Arginine is the signature residue of this site on 50S ribosomal protein L35Ae from Conexivisphaera calida. It recurs across the strands and loops, making a positively charged surface broken by exposed isoleucines and prolines. The binder is a 64-residue miniprotein with two helices joined by a loop. All structures and outcomes here come from a prediction model, and real binding may differ.

Target sequence: MGPSMRAIIVGYRRGPGKIYQDVALVRVLSWDRSTDLRGWNVVAVDAKGNRYEGIVIRRHGNGDVVRVRFKPNLPGQMIGHPVDMQPGPNMKAN

Starting binder: MSEEERRERLEELLEDLGDILDMMGILINEMQQPEVPEKRKRRTRDIIIDMVKEFVRDLREVLA

Predicted starting complex, target first:
Amino acid sequence: MGPSMRAIIVGYRRGPGKIYQDVALVRVLSWDRSTDLRGWNVVAVDAKGNRYEGIVIRRHGNGDVVRVRFKPNLPGQMIGHPVDMQPGPNMKAN
Amino acid sequence: MSEEERRERLEELLEDLGDILDMMGILINEMQQPEVPEKRKRRTRDIIIDMVKEFVRDLREVLA
């Protein structure tokens, strides 16, 4: 598989009158933004070892933040925690 | 709701539609690769269905 990337959960997507509890905002560390991350897997593991998986939807804004859909929802206590990102199944690094 | 609030909600719904379209692109790519497990393809599809249902519900609330 291609290289993994490290990231940090920074919050949930919000809009006027709505919090998207199933969409986390994830800041990707050391991302040069030339790599298209859509469809990548995101794995979060809590202190008890529970594993949560998400799929990158697309960029959020113009910085290093992406929208990640978790099903089931990521618990709020995961905000601020590091996560690992990897290419999706059978996606090639190049 | 105020006119400004309605406009902001509609702009956010356009962003939601963009998210749905990007997820559809992800599914199309997965469907073209036979090595992608069927379980993953179904998961991607089910997520899109949920997103569309939420979008329609939110749009009806704005139009009400």

At the start, acidic residues on the binder's first helix face the target's Arg13, Arg38, Arg58 and Arg67, while the second helix crosses the target's Ile55 and Arg69. Each trial makes one or more swaps in the baseline, the best design so far, and is compared with it.

## Trial 1: Gln33Asn and Thr44Val

With Gln33Asn in the loop and Thr44Val in the second helix, predicted binding is much stronger. The binder's Gln33 only grazes the target's Pro89, Asn90 and Met91, whereas the shorter asparagine hydrogen-bonds to Asn90. Valine, like threonine, just brushes the target's Ile55, but replacing a hydroxyl with a methyl may suit that nonpolar neighbor. The binder's Arg43 also gains a salt bridge to the target's Glu53, while binder Asp50 loses one to target Lys71. Either swap could be responsible, and both enter the baseline.

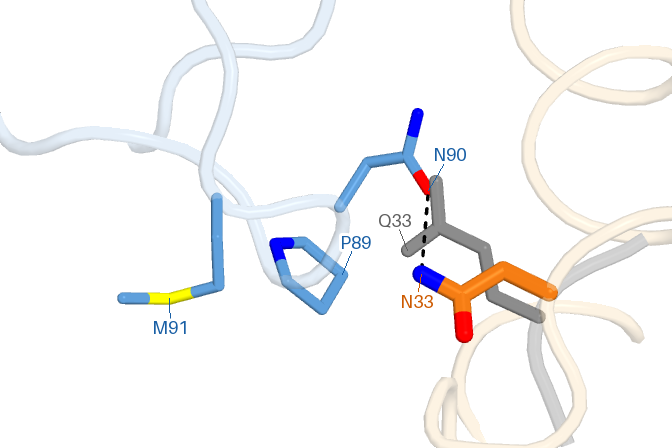
Gln33Asn beside the target's Pro89, Asn90 and Met91, with the old side chain gray, the new one orange and target residues blue. Throughout, dashed lines are the polar contacts of just the one model drawn; the text follows the consensus of the predictions, so the two can differ.

## Trial 2: Glu8Arg and Asn29Asp

Glu8Arg and Asn29Asp, both in the first helix, together rank worse. Old and new side chains alike make only glancing contact, position 8 with the target's Pro16 and position 29 with its Asn90. Elsewhere, the binder's Glu54 trades the target's Lys18 for Arg69, and binder Asp50 regains target Lys71. These shifts do not explain the decline, and neither swap is kept.

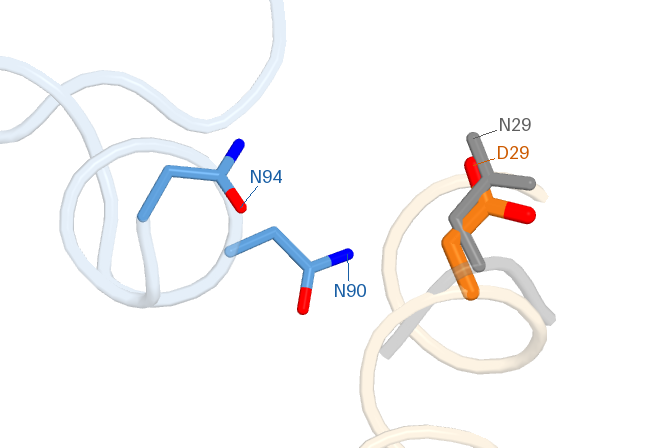
Asn29Asp with the target's Asn90 and Asn94.

## Trial 3: Glu8Lys and Val44Thr

When Glu8Lys is paired with Val44Thr, computed binding goes down sharply. Lysine skims the target's Pro16 as glutamate does, and threonine stays at the edge of the target's Ile55. Since this undoes part of the first trial, losing a nonpolar side chain beside Ile55 is a plausible cause, although the charge reversal at position 8 may contribute. The baseline stands.

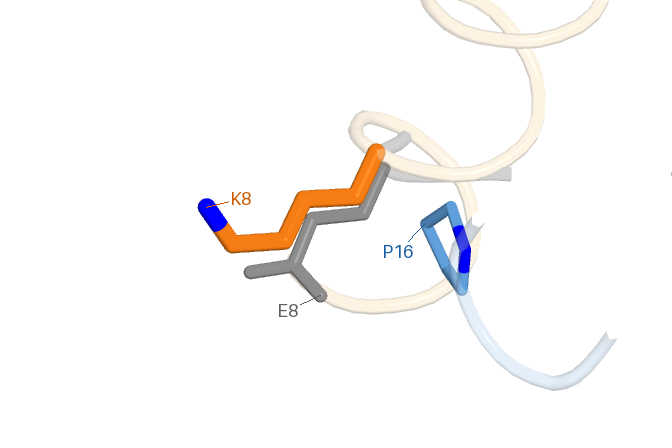
Glu8Lys near the target's Pro16.

## Trial 4: Asn29Asp

Asn29Asp alone is predicted to be harmful. The aspartate makes a backbone hydrogen bond with the target's Asn90, which the asparagine only brushes, and the binder's Asp50 again pairs with the target's Lys71. The contacts look richer, so they do not account for the result. This swap could by itself explain the decline in trial 2, and Asn29 stays.

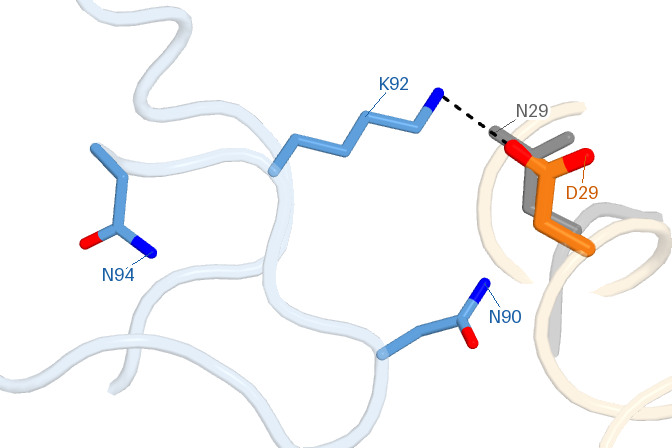
Asn29Asp among the target's Asn90, Lys92 and Asn94.

## Trial 5: Arg40Tyr

Arg40Tyr, in the second helix, ranks far worse. The binder's arginine hydrogen-bonds to the target's Asn41 and to the backbone of its Gly39, while lying against Ile55 and Pro89. With tyrosine, the model cannot place the binder reliably, so no new contacts can be described. A rigid ring probably cannot match the reach and multiple hydrogen-bond donors of arginine, which is retained.

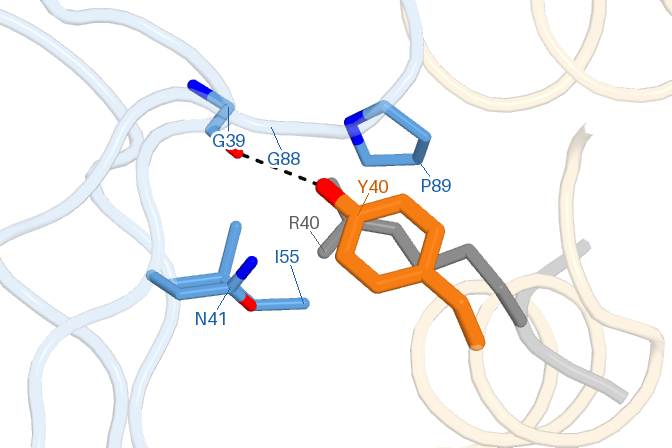
Arg40Tyr with the target's Gly39, Asn41, Ile55, Gly88 and Pro89.

## Trial 6: Ile28Ala

After Ile28Ala in the first helix, the design is predicted to bind worse. Neither side chain has a lasting contact with the target. The binder's Arg43 settles against the target's Glu53 and binder Asp50 pairs with target Lys71, but neither change explains a loss. The effect may arise within the binder itself, and the swap is set aside.

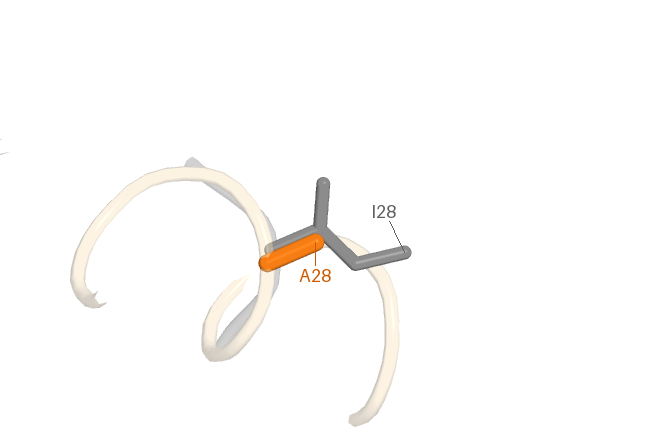
Ile28Ala, with no target residue close enough to draw.

## Trial 7: Ile26Arg

Ile26Arg, in the first helix, makes predicted binding stronger. Like isoleucine, the arginine rests against the target's Arg38 and Gly39, despite bringing its positive charge close to that of Arg38. The binder's Asn29 and Glu30 now meet the target's Met91 and Pro89, respectively, and binder Asp19 leans on target Arg58. Meanwhile, binder Glu12 lets go of the target's Arg13, Gly15 and Pro16. The helix seems to shift its grip toward the Pro89 loop, which may outweigh any repulsion. Arg26 joins the baseline.

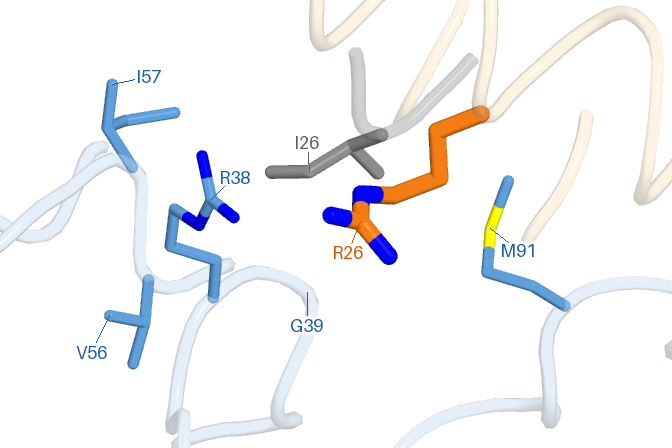
Ile26Arg with the target's Arg38, Gly39, Val56, Ile57 and Met91.

## Trial 8: Met24Leu

Met24Leu is predicted to be harmless, with the ranking essentially unchanged. Neither residue engages the target from this spot on the first helix, and both are nonpolar and comfortable in helices, which probably makes them interchangeable. The baseline keeps methionine.

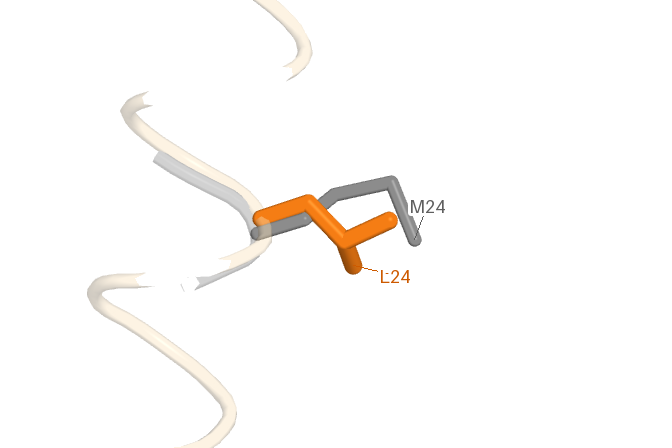
Met24Leu, with no target residue near enough to be shown.

## Trial 9: Asp19Tyr and Asp58Glu

Combining Asp19Tyr in the first helix with Asp58Glu in the second sends computed binding far down. The binder's Asp19 touches the target's Ile57 and forms a salt bridge with its Arg58. Tyrosine lies against Arg38 and Arg58 but has no charge to offer them. At binder position 58, a salt bridge to the target's Lys18 gives way to a hydrogen bond with its Tyr20.

Other acids on the binder find new partners, but its Met23, Asn29 and Glu30 lose their hold on the target's Ile57, Met91 and Pro89. The bulky ring may displace the helix, though the swaps are not separated here. Both are dropped.

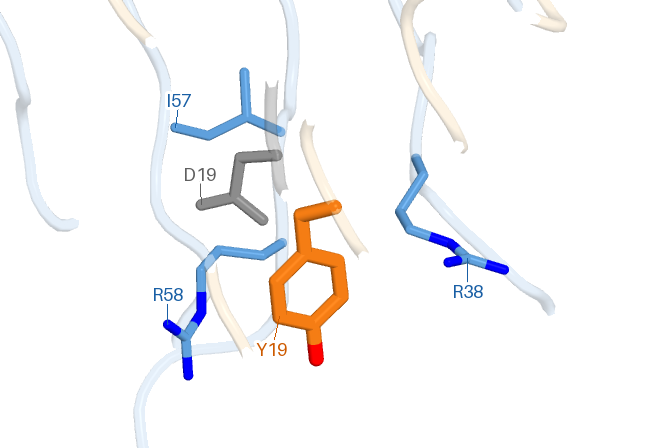
Asp19Tyr with the target's Arg38, Ile57 and Arg58.

## Trial 10: Asp58Gly

Asp58Gly leaves predicted binding about where it is. Glycine gives up the salt bridge to the target's Lys18 and puts nothing in its place. That pairing therefore looks dispensable, which turns suspicion toward Asp19Tyr in the previous trial. With nothing gained, the binder keeps Asp58.

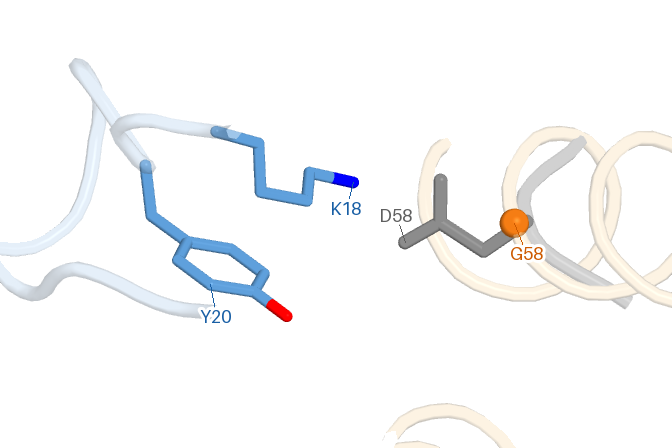
Asp58Gly near the target's Lys18 and Tyr20.

## Trial 11: Gly18Glu and Ile28Ala

The design carrying Gly18Glu and Ile28Ala ranks better. The binder's Gly18 has no side chain to offer, whereas glutamate reaches from the first helix to form a salt bridge with the target's Arg58, alongside binder Asp19. Glutamate also favors a helix more than glycine does. Position 28 remains out of contact. Because Ile28Ala alone ranks worse on an earlier baseline, Glu18 is the likelier source of the gain, though it is not tested alone. Both swaps are carried forward.

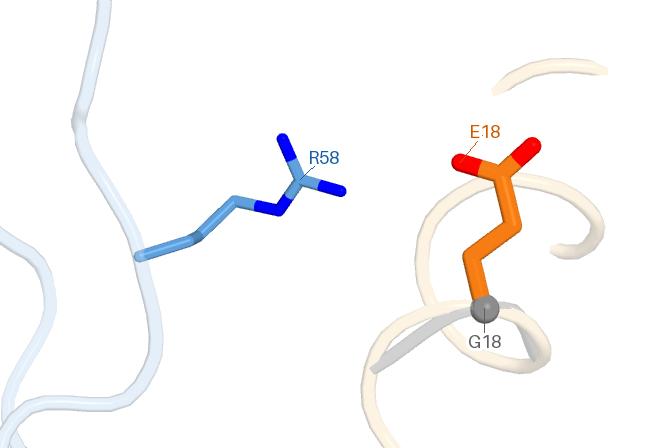
Gly18Glu with the target's Arg58.

## Trial 12: Arg26Val

With Arg26Val, predicted binding is much weaker. Valine still touches the target's Arg38 and Gly39 and removes the close approach of like charges. However, the binder's Glu12 returns to the target's Gly15 and Pro16, and binder Lys39 and Arg43 lose contacts with target Glu53. Both valine and isoleucine trail arginine here, suggesting that a long, flexible, polar side chain seats the binder better than a branched, nonpolar one. Arg26 remains.

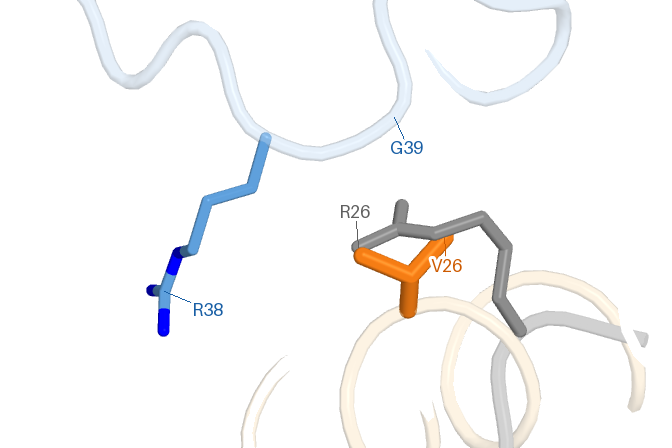
Arg26Val against the target's Arg38 and Gly39.

## Trial 13: Asp16Glu and Asn29Gln

Asp16Glu and Asn29Gln each lengthen a first-helix side chain by one carbon, and the pair ranks far worse. Glutamate keeps the salt bridge to the target's Arg13 and adds one to its Arg69. Position 29 moves its light touch from the target's Met91 to Asn90, and binder Lys39 parts from target Glu53. The contacts offer no clear reason for so large a drop, and neither swap can be singled out. Both are discarded.

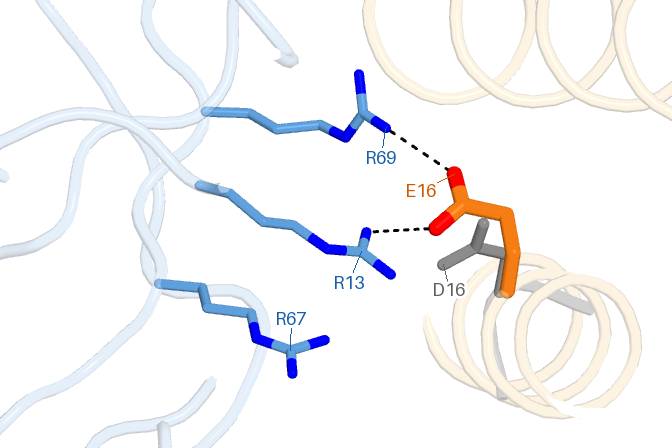
Asp16Glu among the target's Arg13, Arg67 and Arg69.

## Trial 14: Glu18Val and Asp19Glu

Glu18Val with Asp19Glu is predicted to bind much worse. Valine loses contact with the target, and the glutamate at position 19 still lies against the target's Ile57 and Arg58 but forms no salt bridge. Arg58 thus loses both of these charged partners, a likely reason for the decline, although each swap's share is unknown. The binder's Arg26 also moves from resting against the target's Arg38 to hydrogen-bonding with its backbone. The baseline is unchanged.

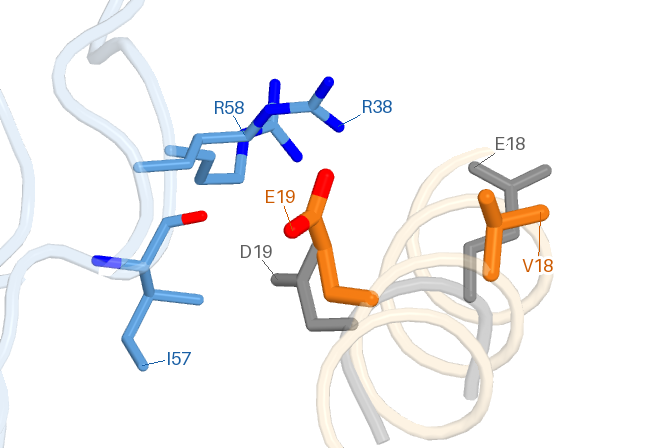
Glu18Val and Asp19Glu with the target's Arg38, Ile57 and Arg58.

## Trial 15: Glu8Asp

Glu8Asp makes no appreciable difference to computed binding. In this baseline, position 8 sits outside the interface with either acid, so shortening the side chain presumably has little to disturb. The swap is not adopted.

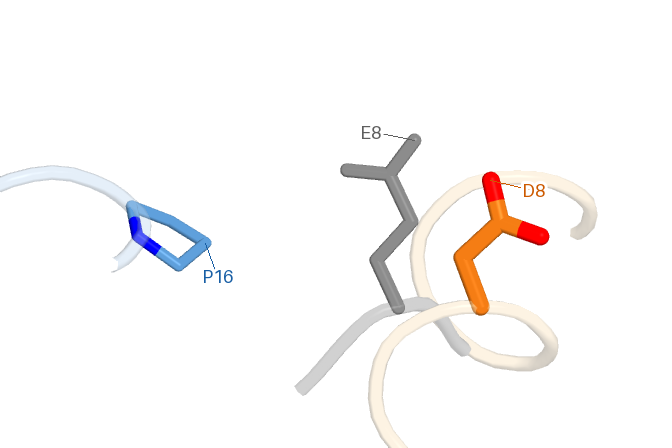
Glu8Asp and the target's Pro16.

## Trial 16: Glu8Arg and Lys39Ser

Glu8Arg together with Lys39Ser ranks about level with the baseline. Position 8 stays clear of the target, and serine in the second helix gives up the lysine's salt bridge to the target's Glu53. The binder's Arg43 gains a hydrogen bond to the backbone of target Lys71, while binder Arg26 eases off target Arg38. Unless these effects cancel, neither position matters much. Neither swap is kept.

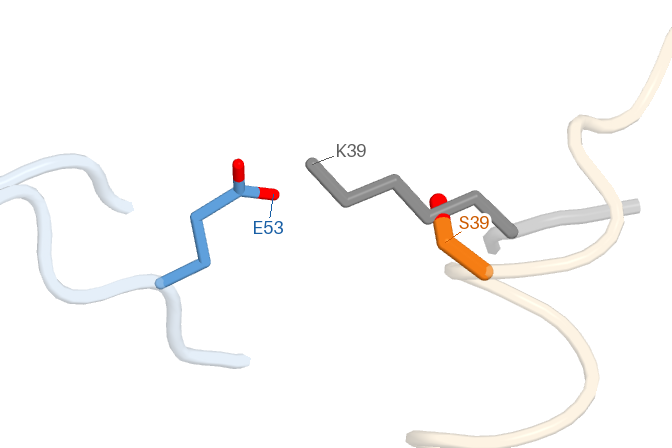
Lys39Ser near the target's Glu53.

## The resulting design

The best design overall comes from trial 11 and carries Gly18Glu, Ile26Arg, Ile28Ala, Gln33Asn and Thr44Val. It ranks far better than the starting binder, and its interface is modelled with confidence.

Final binder: MSEEERRERLEELLEDLEDILDMMGRLANEMQNPEVPEKRKRRVRDIIIDMVKEFVRDLREVLA

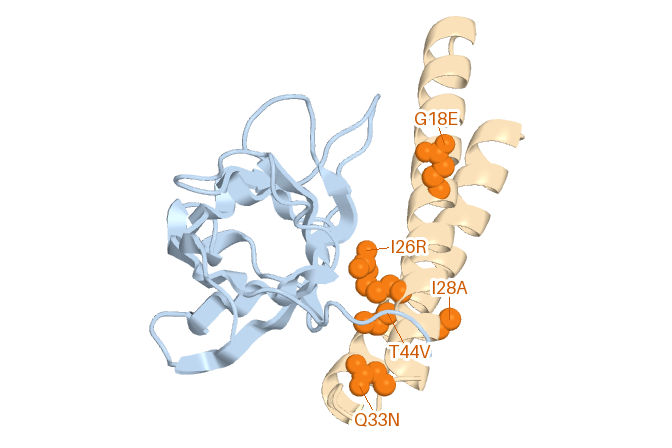
The whole final complex, with the target pale blue, the binder pale orange and side chains that differ from the start shown as orange spheres.

## What this target wants

The predictions favor acids facing the target's arginines, most clearly binder Glu18 and Asp19 at Arg58. Binder Asp16 and Asp22 extend this pattern to the target's Arg13 and Arg38. Arginine is favored at binder position 40, where it hydrogen-bonds to the target's Gly39 and Asn41, and at position 26, despite the target's nearby Arg38.

Nonpolar side chains cover the target's Ile55 and Ile57, supplied by the binder's Met23, Val44, Ile47 and Met51. Val44 and the loop residue Asn33 are favored as a pair, though the hydrogen bond from Asn33 is not seen in the final model. Binder positions 8, 24, 39 and 58 appear more forgiving.

In the binder, the predictions argue against tyrosine at 40, branched nonpolar residues at 26, aspartate at 29, and combinations that break the salt bridges from 18 and 19 to the target's Arg58. Lengthening the side chains at 16 and 29 together is also disfavored. An extra salt bridge or hydrogen bond is not enough on its own, since several designs gain one and still rank worse.